Nanobody design against a Phaeodactylibacter DUF2807 protein

The starting design was a 112-residue nanobody (VHH), modelled against the strands and neighbouring loops of a DUF2807 domain-containing protein from Phaeodactylibacter sp. All structures here, and the binding outcomes judged from them, were computed rather than measured.

Target sequence, possibly a single domain of the protein: MKTHAFWIKASFLLLGCFLFSFPTFAQWTAGNGNVIEQSREVASFDIIKAQSGINLYLTQGSQPALTVRADENLMDKIVTKVEGNTLYLDIKGSIRKSKALDVLVTLKDLKELYASGGSDVYAEEGLKLEELKLFCSGGSDTRLKIEAGRLECKTSGGSDAILSGTVNTLMVESSGGSDFNGKKLEAVNCKIQTSGASDVWVHATGEIEMDASGASDIHHTGGAKVVSSRSSGGSDIHAN

Starting nanobody: EVQLVESGGGLVQAGGSLRLSCVASGINSSLSPRAWYRQPPGNERDWVATIVYSKTFYADSVKGRFTVSRDNAKNTLYLQMNSLEPEDTATYYCWDYANGIWGQGTLVTVSS

Predicted structure:
């Protein structure tokens, strides 16, 4: 290296160490217990990805809106940004504890919802959608009331989904130690795949296809015509 | 269209109680998240309490003294305020998260 280039590189290395070469350290922050609400502007979206233990409350309304409810000193760590059509909800760094870590979202439409990293989702007032793809993983639980034409739900990694309402077409894929509770979800046509130690409850009135493997169980009610039924391993399919 | 109307404010002695009401019209959902905020004279609007579905949350300054509740059949939000202090003097506003609207407010004055 030339001596002049060395000095320029050394200056950039000092700034670069701050900007580029400094490792990202896990920042342990404890909430101060002073819970406040903060409104944030959000662009239009129809996909939500929530992770890092955020509690998400969904309401359907006329305009997109977002409110964070958290310990005052944690506000700057809570990511709420839209890129393309996706609202990202996440935490910068590490939080040792919090009194609140809640995001209230008002949405017009929703096509895809991802909950991971212990993030829980509540939409108990109900959503009226044409279709929804719902993905729950990493110990994330979802409680949702829905009216839709089509619902696809995938659960994995100890995540549970509790759904109610009405759908025409229901597709459920549950794996790991995750469960799908659709006892109060009125469905017409269902397709269900289960594996691992996952249990699925559905109510279907039209047609049903079921494939259970591992130590998983499927329970179905509603008198649907069984088009296909496969059970392997220690799995069971129960009709009521 | 969508409207929030607060009532029940007034003058009360310290240690007294008041119950505020917020009637919503033009809203089809009885479980819509709602909140109470207050604006003390010459100050900014502060969060007081929130109800979302069946869960309630309170600012520390009012916890144990105030109770938020709702009557879903009447589409009405309530704030029961007990053990009132002069520092509770403010205009109290109802907020609907789903529609992004405020009520017009109701004045509470707590005299020493």
């Amino acid at each position: 290296m030339k001596t002049h280039a060395f000095w320029i590189k050394a200056s950039f290395l000092l700034l670069g160490c701050f900007l580029f070469s400094f490792p990202t350290f896990a920042q342990w922050t404890a909430g101060n217990g002073n819970v406040i609400e903060q409104s944030r502007e959000v662009a239009s979206f129809d996909i939500i990805k929530a992770q890092s233990g955020i509690n998400l409350y969904l309401t359907q309304g006329s305009q997109p809106a977002l409110t964070v409810r958290a310990d005052e000193n944690l506000m700057d760590k809570i990511v709420t940004k839209v890129e393309g059509n996706t609202l990202y909800l996440d935490i910068k760094g590490s939080i040792r504890k919090s009194k609140a870590l809640d995001v209230l979202v008002t949405l017009k439409d929703l096509k895809e919802l991802y909950a991971s990293g212990g993030s829980d989702v509540y939409a108990e007032e109900g959503l009226k959608l044409e279709e929804l793809k719902l993905f729950c993983s990493g110990g994330s639980d979802t409680r949702l009331k829905i009216e839709a034409g089509r619902l696809e739900c995938k659960t994995s990694g100890g995540s549970d989904a509790i759904l109610s309402g009405t759908v025409n077409t229901l597709m459920v894929e549950s794996s790991g130690g995750s469960d799908f509770n659709g006892k109060k979800l009125e469905a017409v046509n269902c397709k269900i795949q289960t594996s691992g130690a996952s249990d699925v409850w559905v109510h279907a009135t039209g047609e049903i296809e079921m494939d259970a493997s591992g130590a998983s169980d499927i329970h179905h009610t509603g008198g649907a015509k069984v088009v296909s039924s496969r059970s392997s391993g220690g799995s069971d399919i129960h009709a009521n | 269209e969508v409207q929030l109307v607060e009532s029940g404010g007034g003058l009360v002695q310290a240690g007294g109680s008041l119950r505020l009401s917020c009637v919503a019209s033009g809203i089809n959902s009885s479980l819509s998240p709602r909140a109470w905020y207050r604006q003390p004279p010459g100050n900014e609007r502060d969060w007081v309490a929130t109800i979302v579905y069946s869960k309630t949350f309170y600012a520390d300054s009012v916890k144990g003294r105030f109770t938020v509740s709702r009557d879903n059949a009447k589409n009405t939000l309530y704030l029961q305020m007990n053990s009132l202090e002069p520092e509770d003097t403010a205009t109290y506003y109802c907020w609907d998260y789903a529609n992004g609207i405020w009520g017009q407010g109701t004045l509470v004055t707590v005299s020493s």

Numbering is sequential along each chain and follows no antibody scheme. In the binder's CDR1, Ser29, Leu31 and Ser32 gathered around target Glu125, while Pro33 rested on target Thr59. In CDR2, Val52 and Lys55 met target Tyr57, Tyr53 lay along target Tyr122 to Glu125, and Phe57 leaned on target Arg69. CDR3 set Tyr97 against target Thr67 and Leu104. Target Glu37 took hydrogen bonds from binder Thr50 and Tyr97 and from framework Tyr37 and Trp47. Framework Asp60 formed a salt bridge with target Lys99, which also sat near the like-charged binder Lys63.

Each candidate was made by mutating the reference, meaning the best nanobody so far, and was then compared with it.

1. Mutating tyrosine 53 to tryptophan in CDR2 was predicted to be damaging, and the starting design remained the reference. Tyr53 had touched target Tyr57 and the stretch from Tyr122 to Glu125, with hydrogen bonds to the backbone of target Leu58 and Tyr122. The candidate could not be placed reliably on the target, so it is only an inference that the larger indole ring fitted this site poorly.

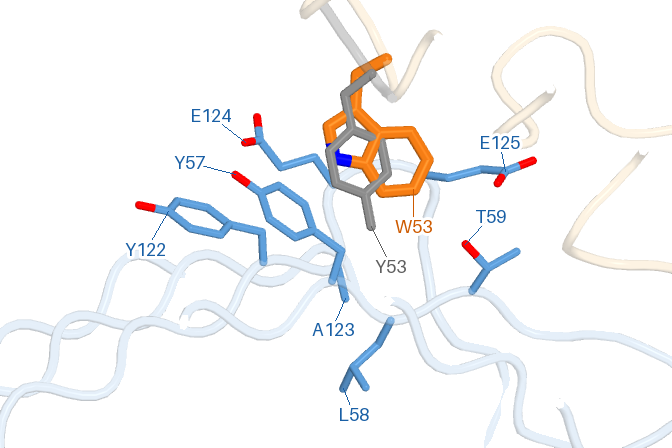
Tyrosine 53 to tryptophan, with the old side chain in gray, the new one in orange, and target residues including Tyr57, Leu58 and Tyr122 to Glu125 in blue. The close-ups each come from a single predicted structure, whose polar contacts are dashed; a bond that most other predictions lack is treated as absent in the text.

2. This candidate combined threonine 50 to histidine and tyrosine 53 to lysine in CDR2 with alanine 98 to glycine in CDR3. Predicted affinity was lower, and none was kept. The mutations replaced a hydrogen-bond partner of target Glu37, exchanged an aromatic ring for a flexible charged chain, and trimmed a residue that had grazed target Thr59 to Gln63 and Thr106. No dependable model of the complex emerged, and the loss could not be assigned to any one change.

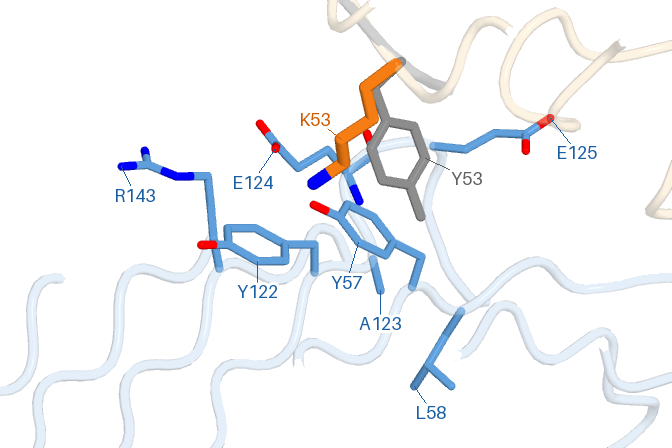
Tyrosine 53 to lysine, laid onto the earlier design's pose near target Tyr57, Tyr122, Glu124 and Arg143.

3. Serine 29 to arginine in CDR1 was predicted to be advantageous, and this candidate became the reference. Ser29 had touched and hydrogen-bonded to target Glu125. Arg29 stayed against that glutamate, formed a salt bridge with it and added a hydrogen bond to the backbone of target Gly126. A long, positive side chain plausibly suited this acidic loop, at least in the design as it then stood.

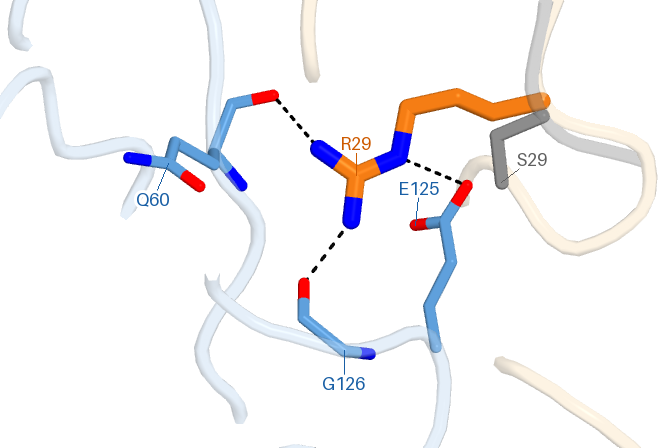
Serine 29 to arginine, with target Gln60, Glu125 and Gly126.

4. With tyrosine 53 to isoleucine, predicted affinity was much lower, and the mutation was dropped. Isoleucine has neither a flat ring to lay along target Tyr122 to Glu125 nor a hydroxyl to offer the target backbone. Its own contacts were uncertain, and this candidate alone could not show which missing feature mattered.

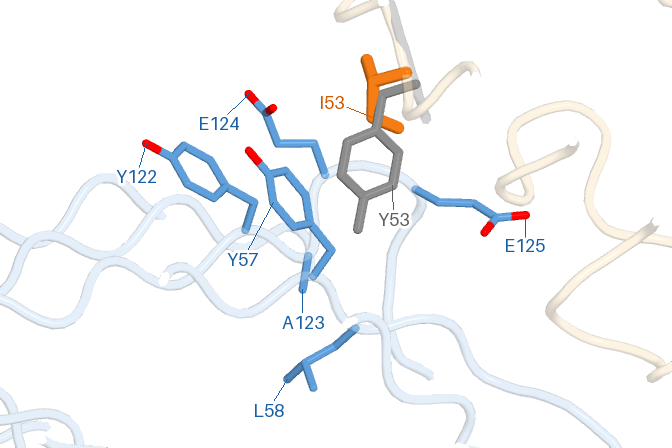
Tyrosine 53 to isoleucine, beside target Tyr57, Leu58 and Tyr122 to Glu125.

5. Proline 33 to tyrosine in CDR1, together with threonine 50 to histidine and tyrosine 53 to tryptophan, was predicted to be severely damaging. The reference stood. Each mutation enlarged a residue already in contact: Pro33 at target Thr59, Thr50 at target Glu37, and Tyr53 along target Tyr122 to Glu125. Crowding was a possible cause, but there was no trustworthy placement in which to check it.

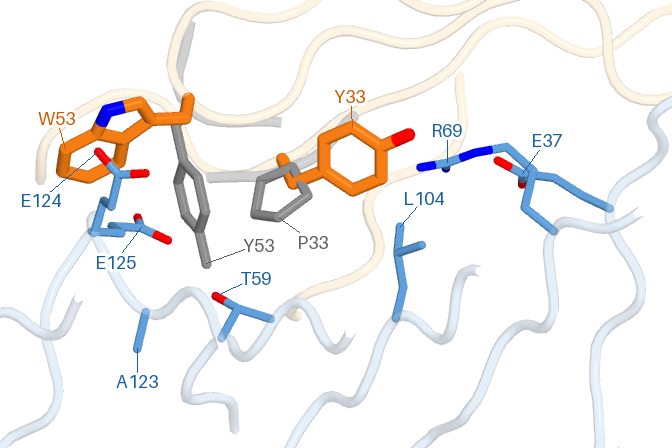
Tyrosine 53 to tryptophan and proline 33 to tyrosine, overlaid on the earlier pose with target Glu37, Thr59, Leu104 and Ala123 to Glu125.

6. Threonine 50 to isoleucine on its own gave far lower predicted affinity and was not retained. Thr50 had hydrogen-bonded to target Glu37, whereas the mutant had no well-defined position on the target. Isoleucine keeps threonine's branching but is larger and has no hydroxyl, so it probably put nonpolar bulk beside a carboxylate. A preference for a small polar residue would also fit both earlier histidine candidates, although they carried other mutations.

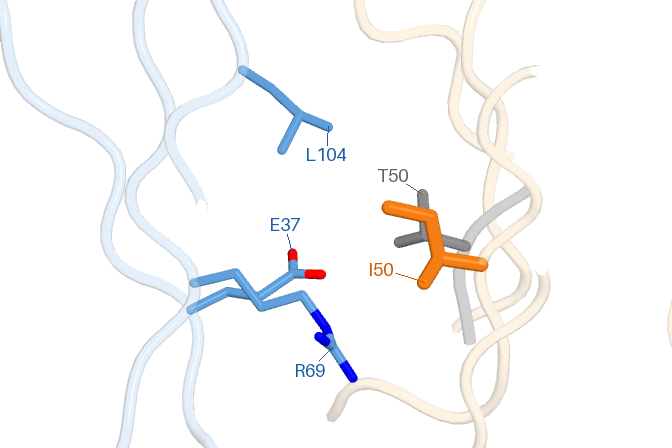
Threonine 50 to isoleucine, with target Glu37, Arg69 and Leu104.

7. Changing phenylalanine 57 to leucine in CDR2 was predicted to be highly damaging, so the phenylalanine stayed. Its ring had lain against target Arg69. An aromatic face can stack with arginine's flat, charged guanidinium group in a way that leucine cannot. That may explain why hydrophobicity was not enough, though the leucine's contacts could not be established.

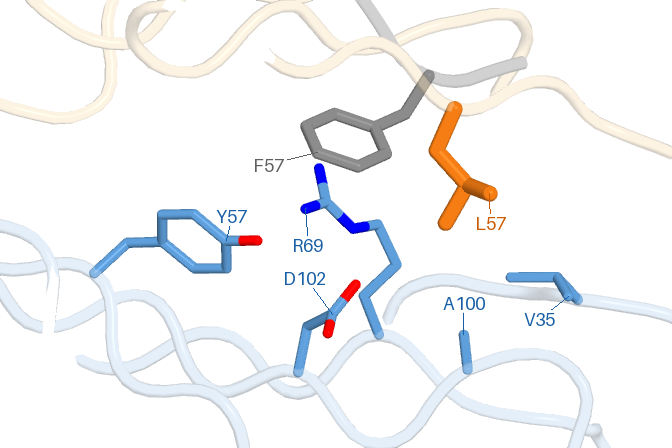
Phenylalanine 57 to leucine, near target Val35, Tyr57, Arg69 and Asp102.

8. Lysine 55 to arginine in CDR2 was paired with glycine 100 to leucine in CDR3. Predicted affinity was much higher, and both entered the reference. In the preceding reference, Lys55 had only brushed target Tyr57 and Tyr122. Arg55 settled against both rings and formed a salt bridge with target Glu124, despite approaching the like-charged target Arg143. Gly100 had made no consistent contact, while Leu100 reached target Ala65. Binder Pro33 also gained contact with target Leu104, and binder Ala98 with target Thr59. Charge pairing and added nonpolar contact may both have helped, but neither mutation was tested alone.

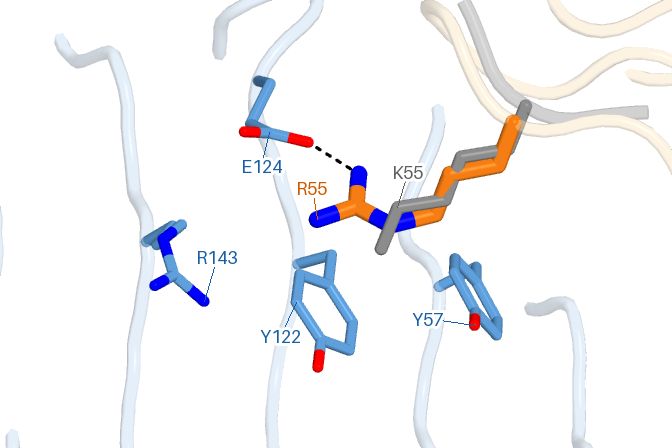
Lysine 55 to arginine, with target Tyr57, Tyr122, Glu124 and Arg143.

9. The pairing of phenylalanine 57 to histidine in CDR2 with tyrosine 97 to tryptophan in CDR3 was predicted to be very damaging and was discarded. Phe57 had by now been touching target Tyr57 as well as Arg69. Tyr97 had covered target Thr67 and Leu104, hydrogen-bonded to target Glu37 and made a backbone hydrogen bond with target Thr106. Both replacements were aromatic, yet the complex could not be modelled convincingly, suggesting that ring size or polarity mattered at one or both sites.

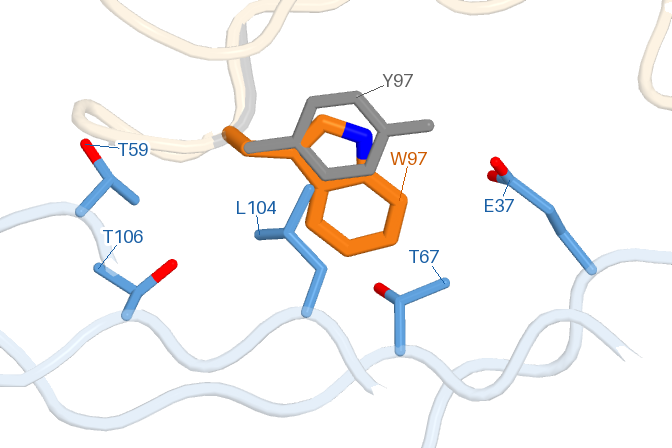
Tyrosine 97 to tryptophan, laid onto the earlier pose among target Glu37, Thr67, Leu104 and Thr106.

10. Arginine 29 to asparagine was predicted to be tolerated, with about the same affinity, and the reference kept Arg29. Asn29 gave up the salt bridge to target Glu125 and the hydrogen bond to the backbone of target Gly126, but it still touched Glu125 and hydrogen-bonded to it. A positive charge therefore seemed dispensable in this background. Serine had made similar contacts, so the contacts did not explain why arginine improved on serine but only matched asparagine.

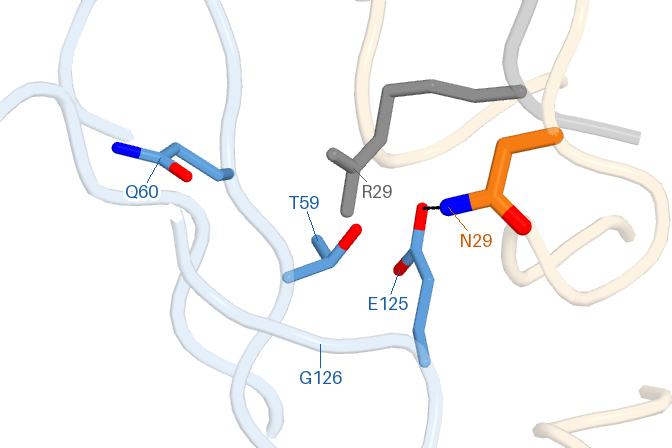
Arginine 29 to asparagine, with target Thr59, Gln60, Glu125 and Gly126.

11. Tested alone, phenylalanine 57 to histidine left predicted affinity far lower, and the reference was unchanged. The phenyl ring had met target Tyr57 and Arg69, but no reliable arrangement was found with the smaller, more polar imidazole. Together with the leucine result, this pointed to a need for a ring that is both aromatic and nonpolar. It also meant that histidine could account for the loss in candidate 9, leaving the effect of Trp97 unknown.

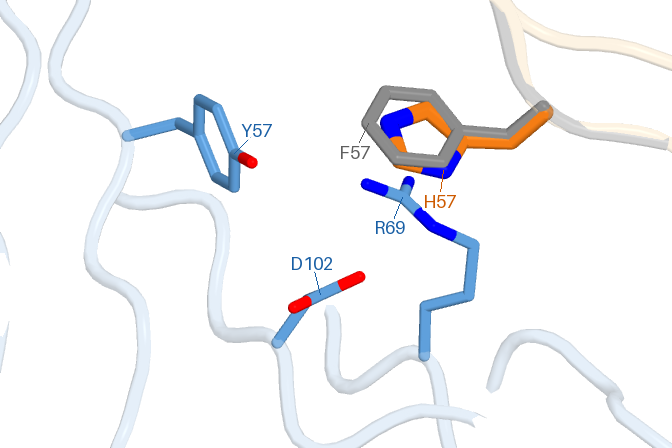
Phenylalanine 57 to histidine, superimposed on the earlier pose with target Tyr57, Arg69 and Asp102.

12. Predicted affinity was essentially unchanged by tyrosine 53 to phenylalanine, so Tyr53 remained in the reference. Phe53 lost the hydrogen bonds to the backbone of target Leu58 and Tyr122 but still lay along target Tyr122 to Glu125. It also touched target Tyr57, and binder Val52 gained contact with target Leu104. Set beside the isoleucine and tryptophan results, this suggested that a six-membered aromatic ring mattered more than the hydroxyl.

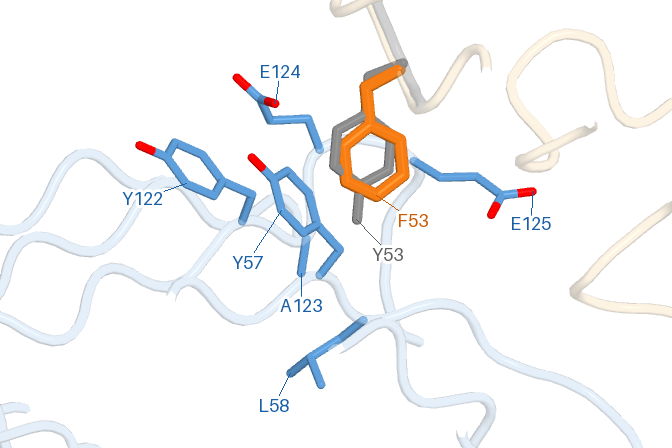
Tyrosine 53 to phenylalanine, alongside target Tyr57, Leu58 and Tyr122 to Glu125.

13. A candidate carrying arginine 29 to isoleucine, alanine 98 to arginine and leucine 100 to proline had much lower predicted affinity and was set aside. It removed the salt bridge to target Glu125, put a long charged residue where Ala98 had fitted against target Thr59, and replaced the leucine resting on target Ala65. Proline could also have distorted the CDR3 backbone. With the binding geometry unresolved, these possible causes could not be separated.

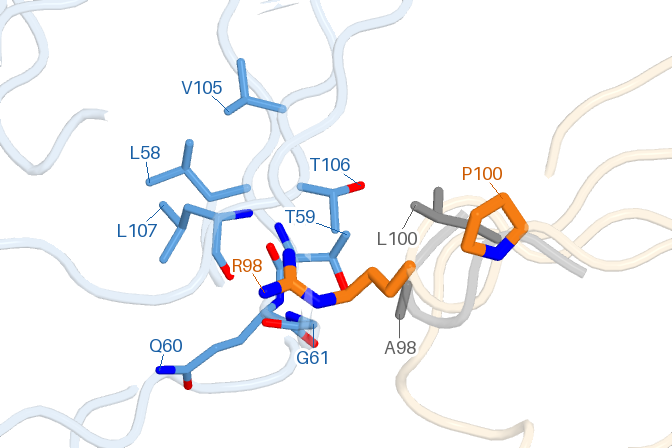
Alanine 98 to arginine and leucine 100 to proline, laid onto the earlier pose near target Leu58 to Gly61 and Val105 to Leu107.

14. Combining arginine 29 to asparagine, tyrosine 53 to tryptophan and leucine 100 to aspartate was predicted to be strongly damaging, and none was carried forward. The nanobody sat differently on the target. Binder residue 29 moved from target Glu125 to Lys99, and residue 53 left target Tyr122 to Glu125 for Thr67, Arg69, Asp102 and Leu104. Asp100 found no lasting partner in place of target Ala65. Since Asn29 had been tolerated alone, the other mutations were the likelier causes, and the new contacts evidently did not compensate.

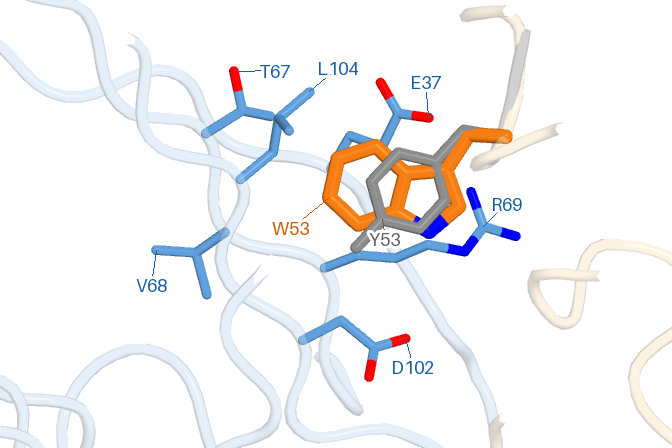
Tyrosine 53 to tryptophan, with the old binder laid onto the new pose beside target Thr67, Arg69, Asp102 and Leu104.

15. Tyrosine 97 to threonine made predicted affinity far lower, and the tyrosine was retained. The short Thr97 only skimmed target Ala65, Thr67 and Leu104, without the hydrogen bonds to target Glu37 and Thr106. Binder Tyr37 also lost its hydrogen bond to target Glu37, and binder Ala98 shifted from target Thr59 to Thr106. Binder Arg70 gained a salt bridge with target Glu125 and binder Lys63 was no longer close to target Lys99, but these changes did not offset the loss. Tyr97 appeared to support the surrounding interface as well as making its own contacts.

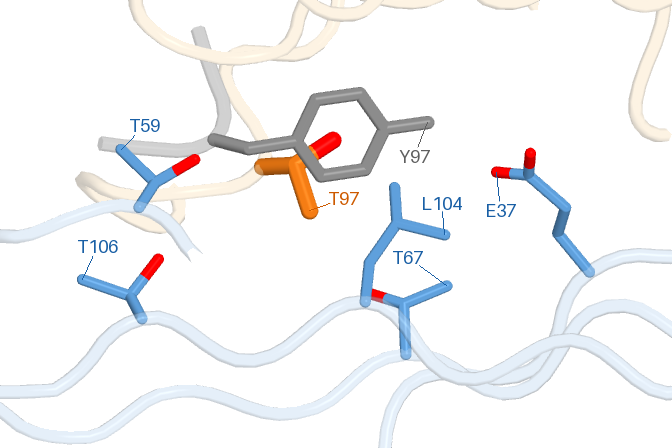
Tyrosine 97 to threonine, with target Glu37, Thr59, Thr67, Leu104 and Thr106.

16. Leucine 31 to asparagine and serine 32 to isoleucine in CDR1 came with serine 54 to glycine in CDR2. The set was predicted to be advantageous and became the reference. Asn31 touched target Glu125 as leucine had, while Ile32 lost the backbone hydrogen bond to that glutamate and scarcely reached it. Binder residue 54 had no consistent target contact before or after, and binder Tyr53 lost its hydrogen bond to the backbone of target Tyr122. The contacts did not explain the gain, and no single mutation could be credited.

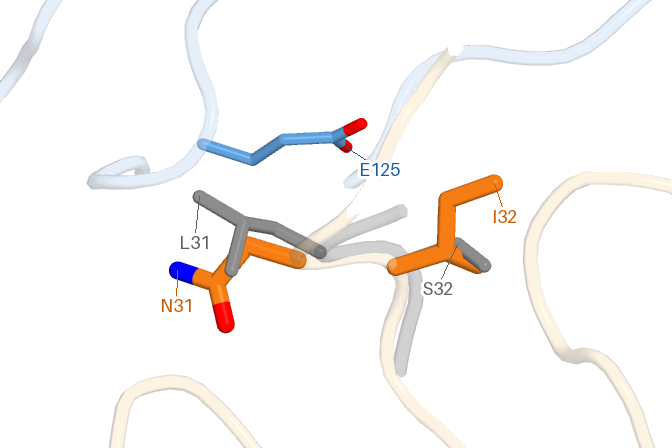
Leucine 31 to asparagine and serine 32 to isoleucine, next to target Glu125.

17. Tyrosine 53 to glutamine with alanine 59 to serine, both in CDR2, was predicted to be severely damaging, and the reference held. Tyr53 had still lain along target Tyr122 to Glu125 and bonded to the backbone of target Leu58, whereas Ala59 had made only glancing contact with target Val35. The candidate's position on the target was uncertain. Loss of the ring was the likelier cause, given the other results at position 53, but it was not isolated here.

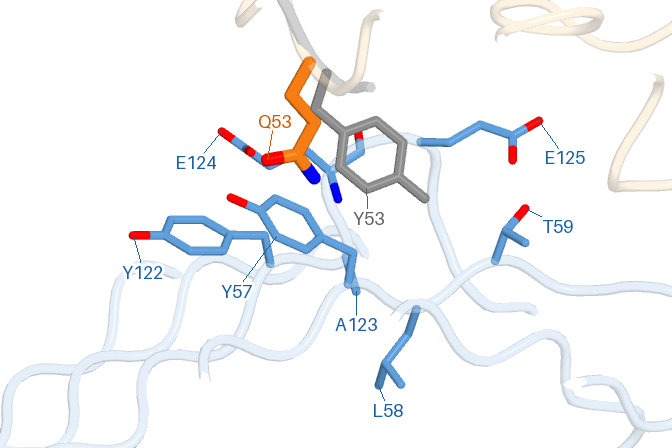
Tyrosine 53 to glutamine, overlaid on the earlier pose with target Tyr57, Leu58 and Tyr122 to Glu125.

The best design overall was candidate 16: EVQLVESGGGLVQAGGSLRLSCVASGINRSNIPRAWYRQPPGNERDWVATIVYGRTFYADSVKGRFTVSRDNAKNTLYLQMNSLEPEDTATYYCWDYANLIWGQGTLVTVSS

It carried serine 29 to arginine, leucine 31 to asparagine, serine 32 to isoleucine, serine 54 to glycine, lysine 55 to arginine and glycine 100 to leucine. Its predicted affinity was much higher than that of the starting design, and its interface was modelled with confidence. In that model, binder Arg29 paired with target Glu125 and hydrogen-bonded to the backbone of target Gln60, while binder Leu100 lay against target Gln63, Ala65 and Thr106.

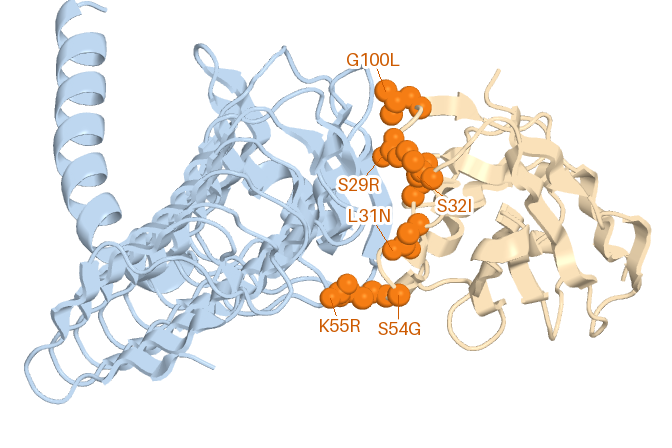
The whole final complex, with the target in pale blue, the binder in pale orange and the side chains that differ from the start as orange spheres.

The predictions favored a binder built around aromatic side chains: tyrosine or phenylalanine at 53 along target Tyr122 to Glu125, phenylalanine at 57 against target Arg69, and tyrosine at 97 over target Thr67 and Leu104. They also favored the small, polar Thr50, which joined binder Tyr37, Trp47 and Tyr97 in hydrogen-bonding to target Glu37.

Around that core, the largest predicted gain came jointly from arginine at 55, reaching target Glu124 and the nearby tyrosines, and leucine at 100, reaching target Ala65. Either arginine or asparagine served at 29 beside target Glu125, and Asn31, Ile32 and Gly54 were favored as a set. The substitutions to avoid on this evidence were tryptophan or isoleucine at 53, leucine or histidine at 57, isoleucine at 50 and threonine at 97. Other changes, including lysine or glutamine at 53, histidine at 50, arginine at 98 and proline or aspartate at 100, appeared only in combinations predicted to be damaging, so the case against each was weaker.